Designing a nanobody against a Fusobacteriaceae nucleotidyltransferase domain

How can one binder cover exposed aromatic rings and leucines while also satisfying the glutamates and backbone groups beside them? Nonpolar surface favors a close-fitting cover, but polar groups need new partners when they lose their water. This site on a nucleotidyltransferase domain-containing protein from Fusobacteriaceae presents both problems. Nothing here comes from a binding experiment; every structure and effect is a prediction.

The target sequence is MINLNKLEEAKNRLVKEFSPKKIYIFGSYAWGEPNEDSDLDIMVLTKDCKNKIIEMRRGIKALRGIGFPKDIIVESEMEFKKNSKIENRIESDILERGYLIYENTN

The starting nanobody is EVQLVESGGGLVQPGGSLRLSCAASGRTSSIIGMAWFRQAPGQEREFVAGINLQSGSPLYADSVRGRFTNSRDNSKNTLYLQMNSLRAEDTAVYYCAAMVVDRYPDGTTSSISIYWGQGTLVTVSS

The predicted pose of the binder on its target:
């Protein structure tokens, strides 16, 4: 089972850092089926994302000291929607099997 | 809050079938996913099957894929687990779990929680 206190803190830090539209969790570890290769990943959807590597590094820095997730992906909501229509993309997998844990509808 | 009540457990012979039910009540609109876990004596609790209530997609542990099937009613308040071709190693207490996201009125997430039922015993024995 994933550590909910750490997940809640990660979500709060990412919300502060990015003012995102949405946050999803995904990966084999989302329901806490742990093994040595299990990962919990976070997708942060923003209004605008021009350089994913720079934005990923912002996310990693914001989460220093937490000890997870394994990966942070930052992407614009528009690009996410576009890519989610393509079979076998991570974005389509997230829509199918990921969990939306944060949404700003404003 | 959310309450979960499992039912449908019992004694069954190898090769038999059972259908488990998990009835959710309370703030059920805040549930984003539901899952079945099981725990055999001396073992850690393990994931069995789940359903993403935001997408409708099921997920199965490898050990049960093809034998167990998730389903839910139209209200999305009751999760079922159809267990076919049961084996001795399926003997366990089966727990229902719900992942819940609470929100402020503006839609901003306030907290994430997991709720558990009390469990229902499944025994597969000759």
């Amino acid at each position: 089972m994933i550590n909910l206190n750490k997940l809640e803190e990660a979500k709060n830090r990412l919300v502060k850092e990015f003012s995102p539209k949405k946050i999803y969790i995904f990966g084999s570890y989302a329901w806490g089926e742990p093994n040595e290769d299990s990962d919990l990943d976070i997708m942060v959807l923003t209004k605008d994302c021009k350089n994913k590597i720079i934005e990923m590094r912002r996310g990693i820095k914001a989460l220093r000291g937490i000890g997870f997730p394994k990966d942070i992906i930052v992407e614009s909501e528009m690009e996410f929607k576009k890519n989610s229509k393509i079979e076998n993309r991570i974005e389509s997998d997230i829509l199918e099997r990921g969990y939306l844990i944060y949404e700003n509808t404003n | 809050e959310v309450q979960l009540v499992e039912s449908g457990g019992g004694l069954v012979q190898p090769g038999g079938s059972l259908r488990l039910s998990c009835a959710a009540s309370g703030r059920t609109s805040s549930i984003i996913g539901m899952a079945w876990f099981r725990q055999a004596p001396g073992q850690e609790r393990e994931f069995v099957a789940g359903i993403n209530l935001q997408s409708g997609s099921p997920l199965y542990a490898d050990s049960v894929r093809g034998r167990f099937t998730n389903s839910r009613d139209n209200s999305k308040n009751t999760l079922y687990l159809q267990m076919n071709s049961l084996r001795a190693e399926d003997t366990a207490v089966y727990y229902c779990a719900a992942m819940v996201v609470d929100r402020y009125p503006d839609g901003t997430t306030s907290s994430i929680s997991i709720y558990w039922g009390q469990g229902t015993l499944v025994t597969v024995s000759s």

Numbering is sequential along each chain, with no antibody scheme. At the start, the binder's A35, F37, F47 and M99 gather around target W31. Its CDR2 loop hydrogen-bonds to the target backbone at E96, G98 and L100, while CDR3 reaches target L4, L7, I101 and Y102. Each design makes several changes to the binder and is compared with the parent sequence, the best so far.

What does S57V/M99L/I114G do to the starting nanobody? It is predicted to boost binding greatly, and becomes the parent sequence. In CDR2, V57 gives up serine's hydrogen bond to the target's E96 backbone but lies against both E96 and R97. In CDR3, L99 keeps methionine's contacts with target W31 and Y99, while G114 nearly lets go of target L4. Binder N52 and T108 gain hydrogen bonds to target R97 and T105. The less flexible leucine may suit the aromatic rings, though no single change can take the credit.

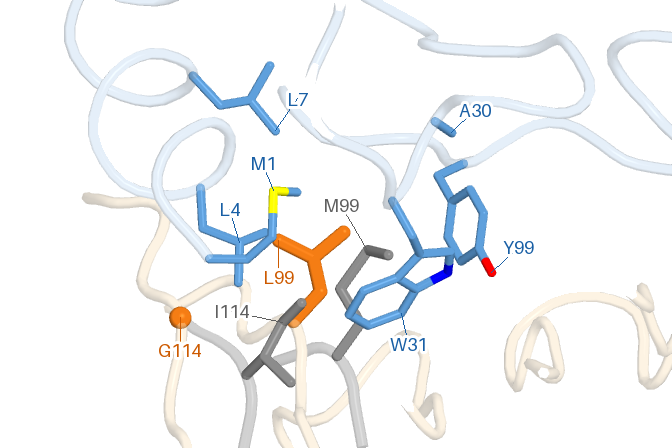
M99L and I114G near target L4, W31 and Y99, with old side chains gray, new ones orange and target residues blue. The close-ups each come from a single predicted structure, whose polar contacts are dashed; a bond that most other predictions lack is treated as absent in the text.

How does S111I/I112L fare in CDR3? This design is expected to be a much weaker binder. Binder I112 rests against target L7, K11 and I101, whereas leucine retains only L7 and the backbone hydrogen bond to E8. Position 111 stays peripheral, and binder R103 loses its salt bridge to target E103. Isoleucine's branching may fit this spot better than its isomer's.

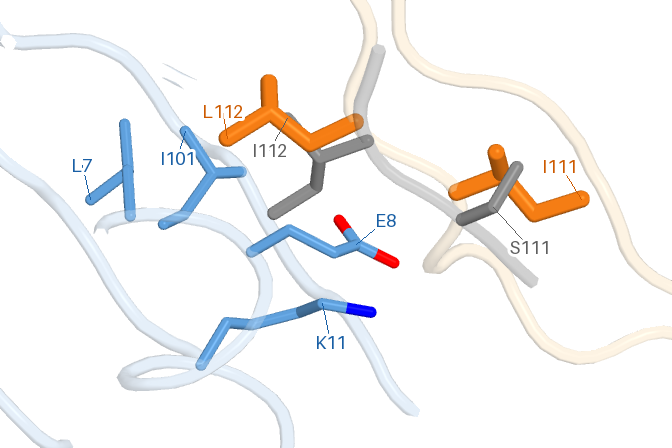
I112L and S111I with target L7, E8, K11 and I101.

What follows from I32V/R103K? The pair is predicted to diminish binding. In CDR1, valine only grazes target Y99, which isoleucine covers. In CDR3, lysine keeps the positive charge but not arginine's salt bridge to target E103. Both replacements are shorter, so lost reach is a plausible cause.

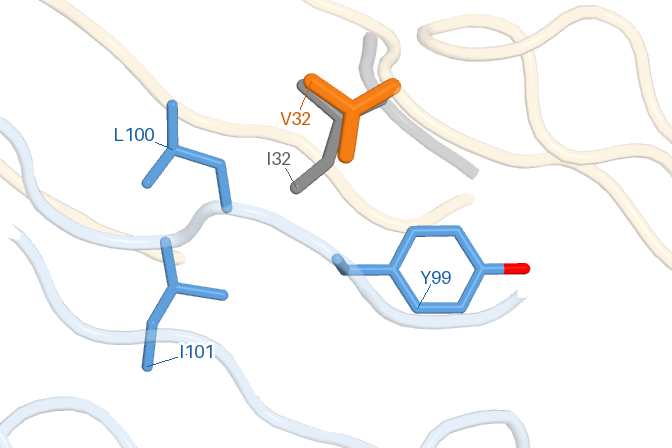
I32V beside target Y99, L100 and I101.

What about G33K/N52S/G107P, spread over all three loops? It is predicted to bind far worse, with no reliable placement on the target. In the parent sequence, N52 hydrogen-bonds to the backbone of target R97 and G98, which serine may be too short to reach. Lysine also brings charge near target W31 and Y99, and proline restricts CDR3, so there are several suspects.

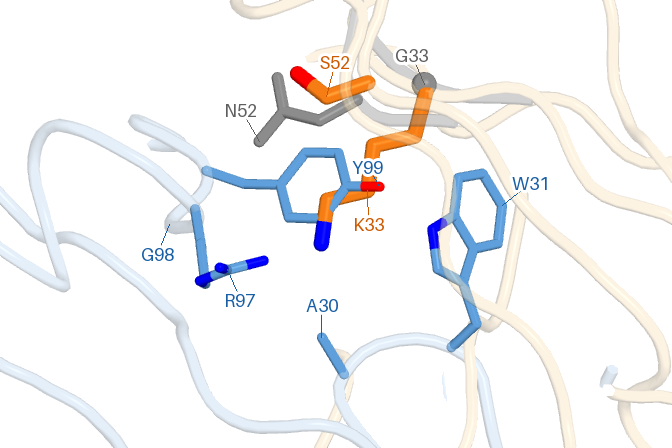
N52S and G33K overlaid on the parent's pose, near target W31, R97, G98 and Y99.

Where does V57S/V101I/T109Y lead? It is markedly inferior by the score. Binder T109 pairs with the backbone of target E103, much as neighboring strands do. Tyrosine lies against target L100, I101 and Y102 but loses those hydrogen bonds, and the nearby salt bridge goes too. Serine at 57 regains its bond to target E96 while losing R97, and isoleucine at 101 keeps valine's contact. The added ring seems a poor exchange for backbone pairing.

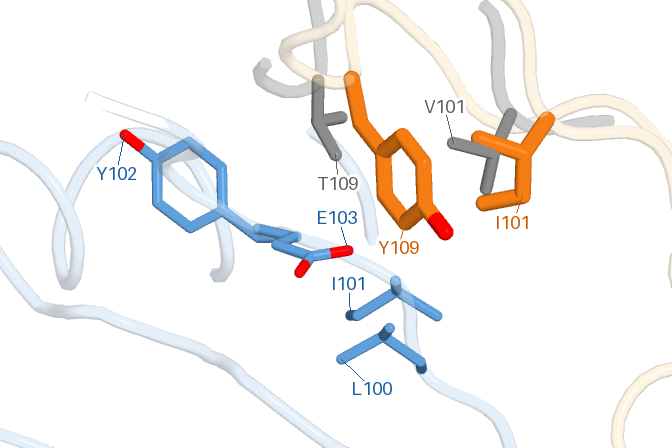
T109Y and V101I with target L100, I101, Y102 and E103.

What is the effect of L99K/G114S? It is predicted to be strongly deleterious, and the complex cannot be modelled with confidence. Lysine puts a charge where binder L99 meets target W31 and Y99, and burying it could be costly. Serine, near target L4, may also disturb a backbone shape that glycine allows.

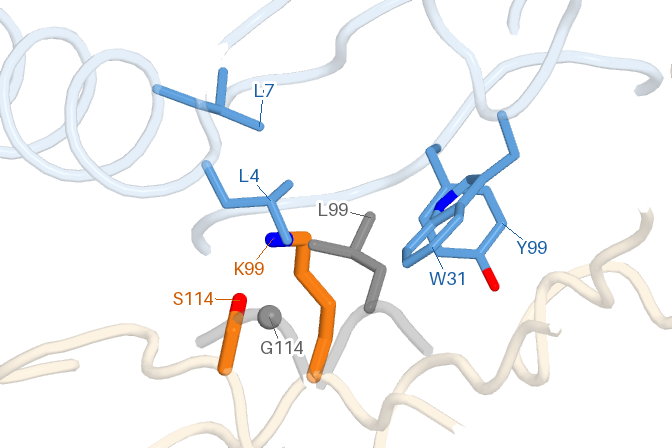
L99K and G114S near target L4, L7, W31 and Y99.

How does Q54N/G107V/S111N compare? A much weaker binder is expected, with no dependable pose. Binder Q54 hydrogen-bonds to the backbone of target L100, and asparagine is a carbon shorter. G107 and S111 make only glancing contact, but may matter for the shape of CDR3. The contacts do not identify a cause.

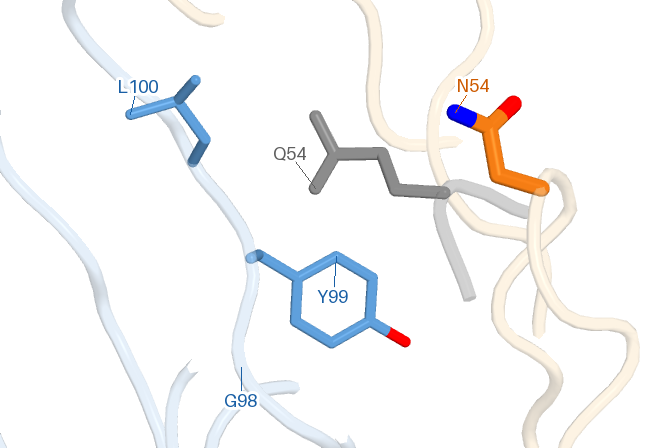
Q54N overlaid on the parent's pose, beside target G98, Y99 and L100.

What happens with L99I/V101Y/G114S? Predicted binding is far worse, and the binder's position is uncertain. Isoleucine keeps 99 nonpolar but branches closer to the backbone, while tyrosine needs much more room than valine against target I101. Because G114S also accompanies L99K, neither design isolates the effect of position 99.

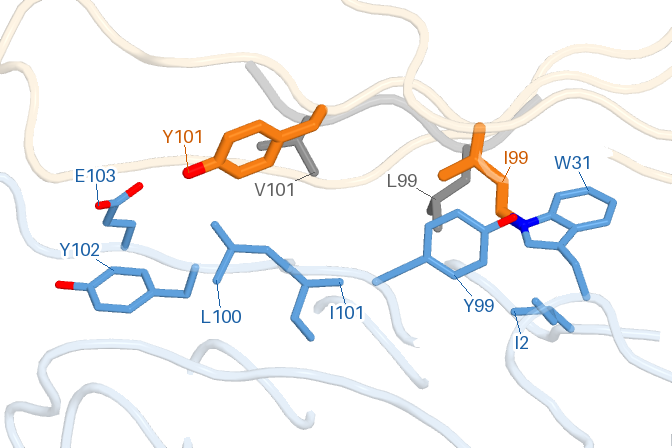
L99I and V101Y near target W31, Y99, I101 and Y102.

And G33L/S55G/T109N? These changes are predicted to diminish binding sharply, leaving no trustworthy arrangement. Leucine adds bulk near target W31 and Y99, glycine removes the hydroxyl that bonds to target E96's backbone, and asparagine may upset the pairing with target E103. Any of these could contribute.

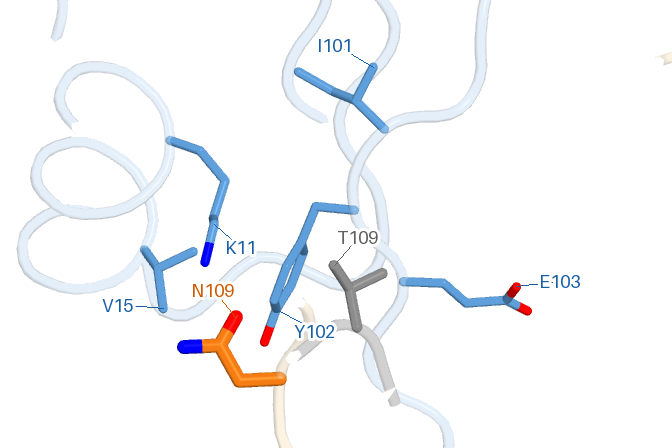
T109N overlaid on the parent's pose, near target I101, Y102 and E103.

What comes of A35I/T108I/G114P? The design is predicted to bind worse, and in a shifted pose. Binder position 35 leaves target W31, as does F47. Isoleucine at 108 lacks threonine's hydroxyl and loses the hydrogen bonds to target T105. Proline gains contact with target L4 and N5, but binder D62 now approaches the like-charged target E33. Crowding beside W31 may drive the shift.

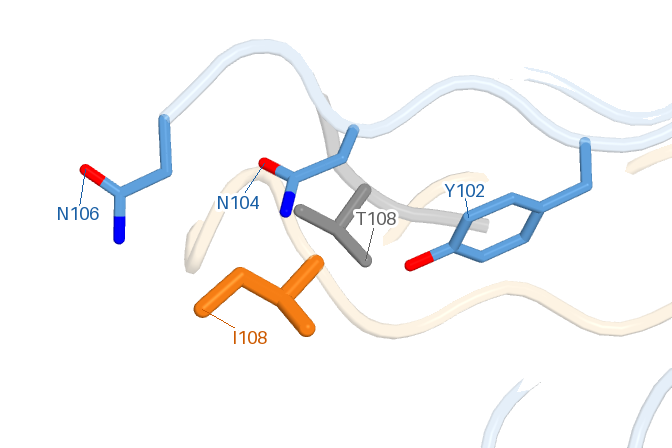
T108I with target Y102, N104 and N106, the parent binder overlaid on the new pose.

How does the interface respond to V57G/A97F/R103H? The combination is predicted to be highly deleterious. Glycine abandons target E96 and R97. Histidine, usually uncharged, touches target E103 without forming arginine's salt bridge, and binder D106 and T108 lose bonds to the T105 backbone. Phenylalanine at the base of CDR3 reaches target M1 and W31, apparently without making up for these losses.

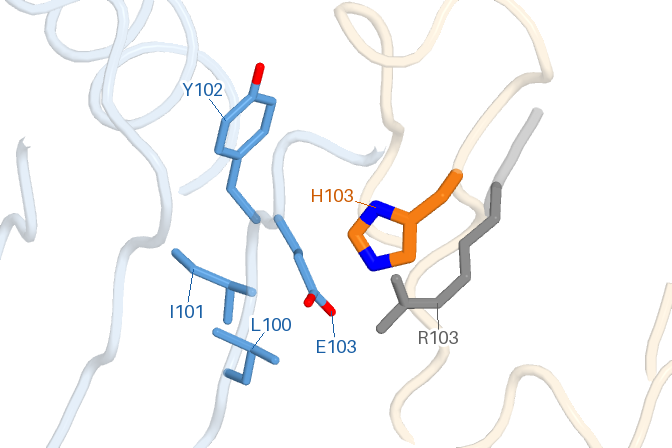
R103H beside target L100, I101, Y102 and E103.

What does A35G/L99P/S111L bring? It is far inferior by the score, and no convincing complex emerges. Binder A35 and L99 both touch target W31. Glycine removes a methyl group there, and proline shortens the side chain while constraining the backbone. That probably uncovers the ring, although leucine at 111, near target E8 and K11, could also be involved.

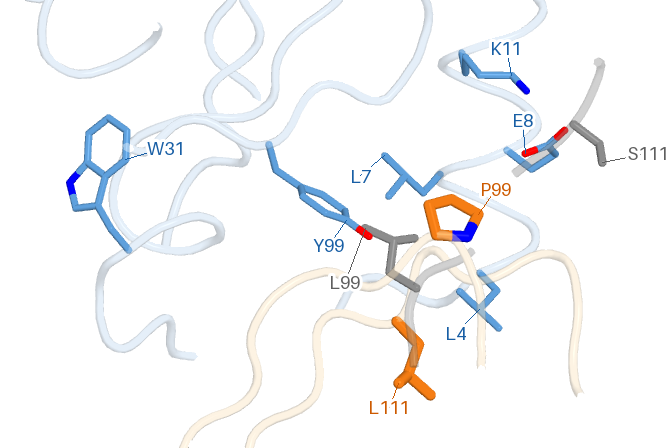
L99P and S111L near target E8, K11, W31 and Y99.

How does L53V/L59V fare in CDR2? It is predicted to be beneficial, and is carried forward as the parent sequence. Position 53 has no lasting target contact before or after, while 59 moves from target S28 to R97. Binder N52 and S55 settle against target E96, though N52 loses its R97 bond and Y99 contact, and Q54 its bond to L100. Smaller side chains may let the loop reseat, but the contacts alone do not explain the gain.

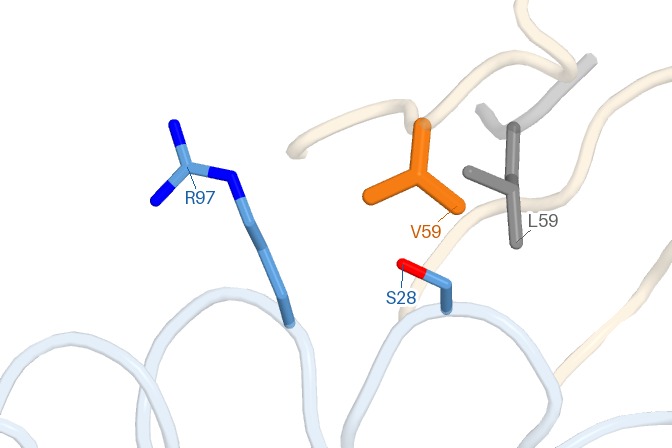
L59V with target S28 and R97.

What does G33I/P58Y do to this parent? It is expected to make a far weaker binder. Isoleucine does lie against target W31 and Y99, but tyrosine finds no steady partner, and binder N52, S55 and V57 lose their nonpolar contacts with target E96. Q54's bond to target L100 returns without rescuing the design. Extra bulk at 33, or the loss of proline's rigidity, may displace CDR2.

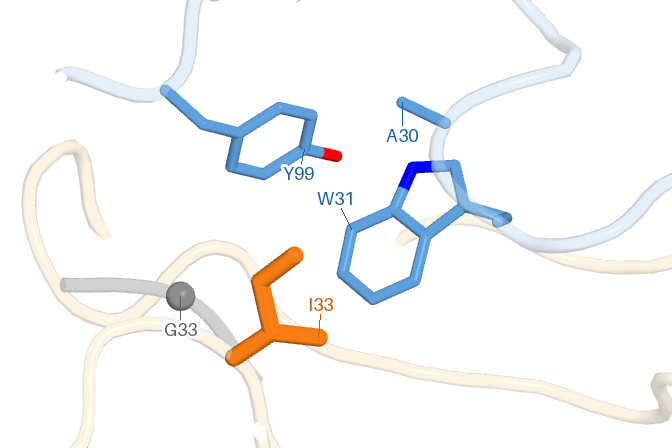
G33I near target A30, W31 and Y99.

What about a pair of tyrosines, A35Y/T108Y? They are predicted to diminish binding severely. Binder Y35 reaches target M1 and Y99 instead of W31, and F37 and L99 also lose W31. Binder Y108 hydrogen-bonds to target Y102 and N106 but forfeits T105. As with isoleucine, a larger residue at 35 seems to disrupt the group around the tryptophan.

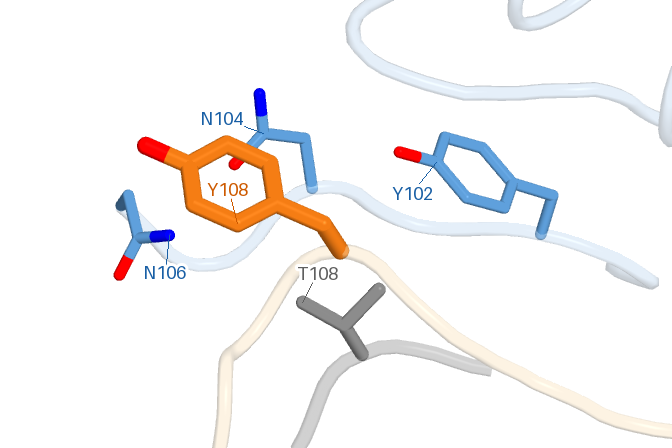
T108Y with target Y102, N104 and N106, the parent binder overlaid on the new pose.

What results from A98F/L99E? This design is predicted to bind much worse and cannot be placed reliably. Phenylalanine adds a ring where alanine only brushes target W31, and glutamate replaces leucine's nonpolar cover of target W31 and Y99 with a negative charge. Crowding and charge burial are both plausible.

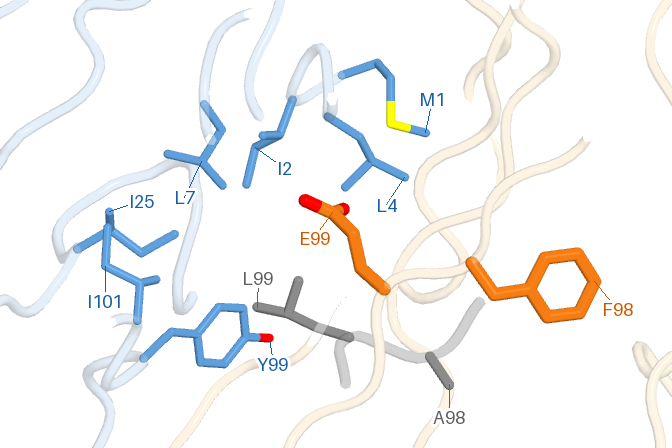
L99E and A98F near target L4, L7, Y99 and I101.

The best design overall carries S57V/M99L/I114G and L53V/L59V. It is expected to be a much stronger binder than the start, and its interface is modelled with confidence.

Its sequence is EVQLVESGGGLVQPGGSLRLSCAASGRTSSIIGMAWFRQAPGQEREFVAGINVQSGVPVYADSVRGRFTNSRDNSKNTLYLQMNSLRAEDTAVYYCAALVVDRYPDGTTSSISGYWGQGTLVTVSS

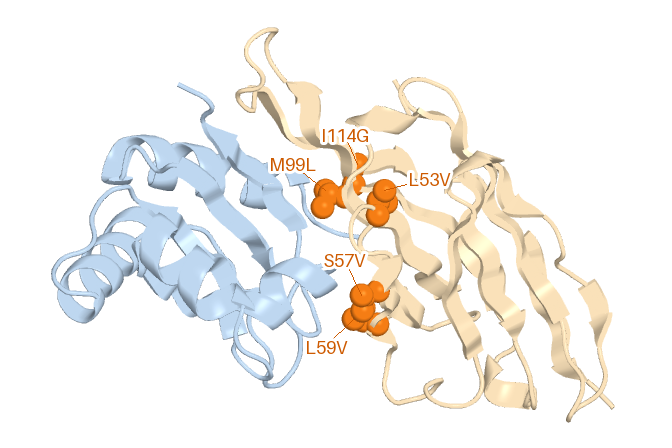
The final complex, with the target pale blue, the binder pale orange and side chains that differ from the start as orange spheres.

So what does this target want? Since changes come in groups, each preference is an inference. The predictions favor a snug nonpolar cover for target W31 and Y99, made of binder I32, A35, F37, F47 and L99, with glycine left at 33. They favor compact valines at binder 57 and 59 against target R97, with N52 and S55 bonding to the backbone of target G98 and E96.

In CDR3, they favor V101 against target I101, arginine at 103 for the salt bridge to target E103, and threonines at 108 and 109 for hydrogen bonds to target T105 and E103. Binder I112 suits the surface formed by target L7, K11 and I101, while glycine suffices at 114.

The predictions disfavor designs with charge or proline at binder 99, added bulk at 33 or 35, or large nonpolar and aromatic replacements for the threonines. Even conservative swaps such as I112L and R103K lose modelled contacts, so side-chain shape deserves as much attention as chemical class.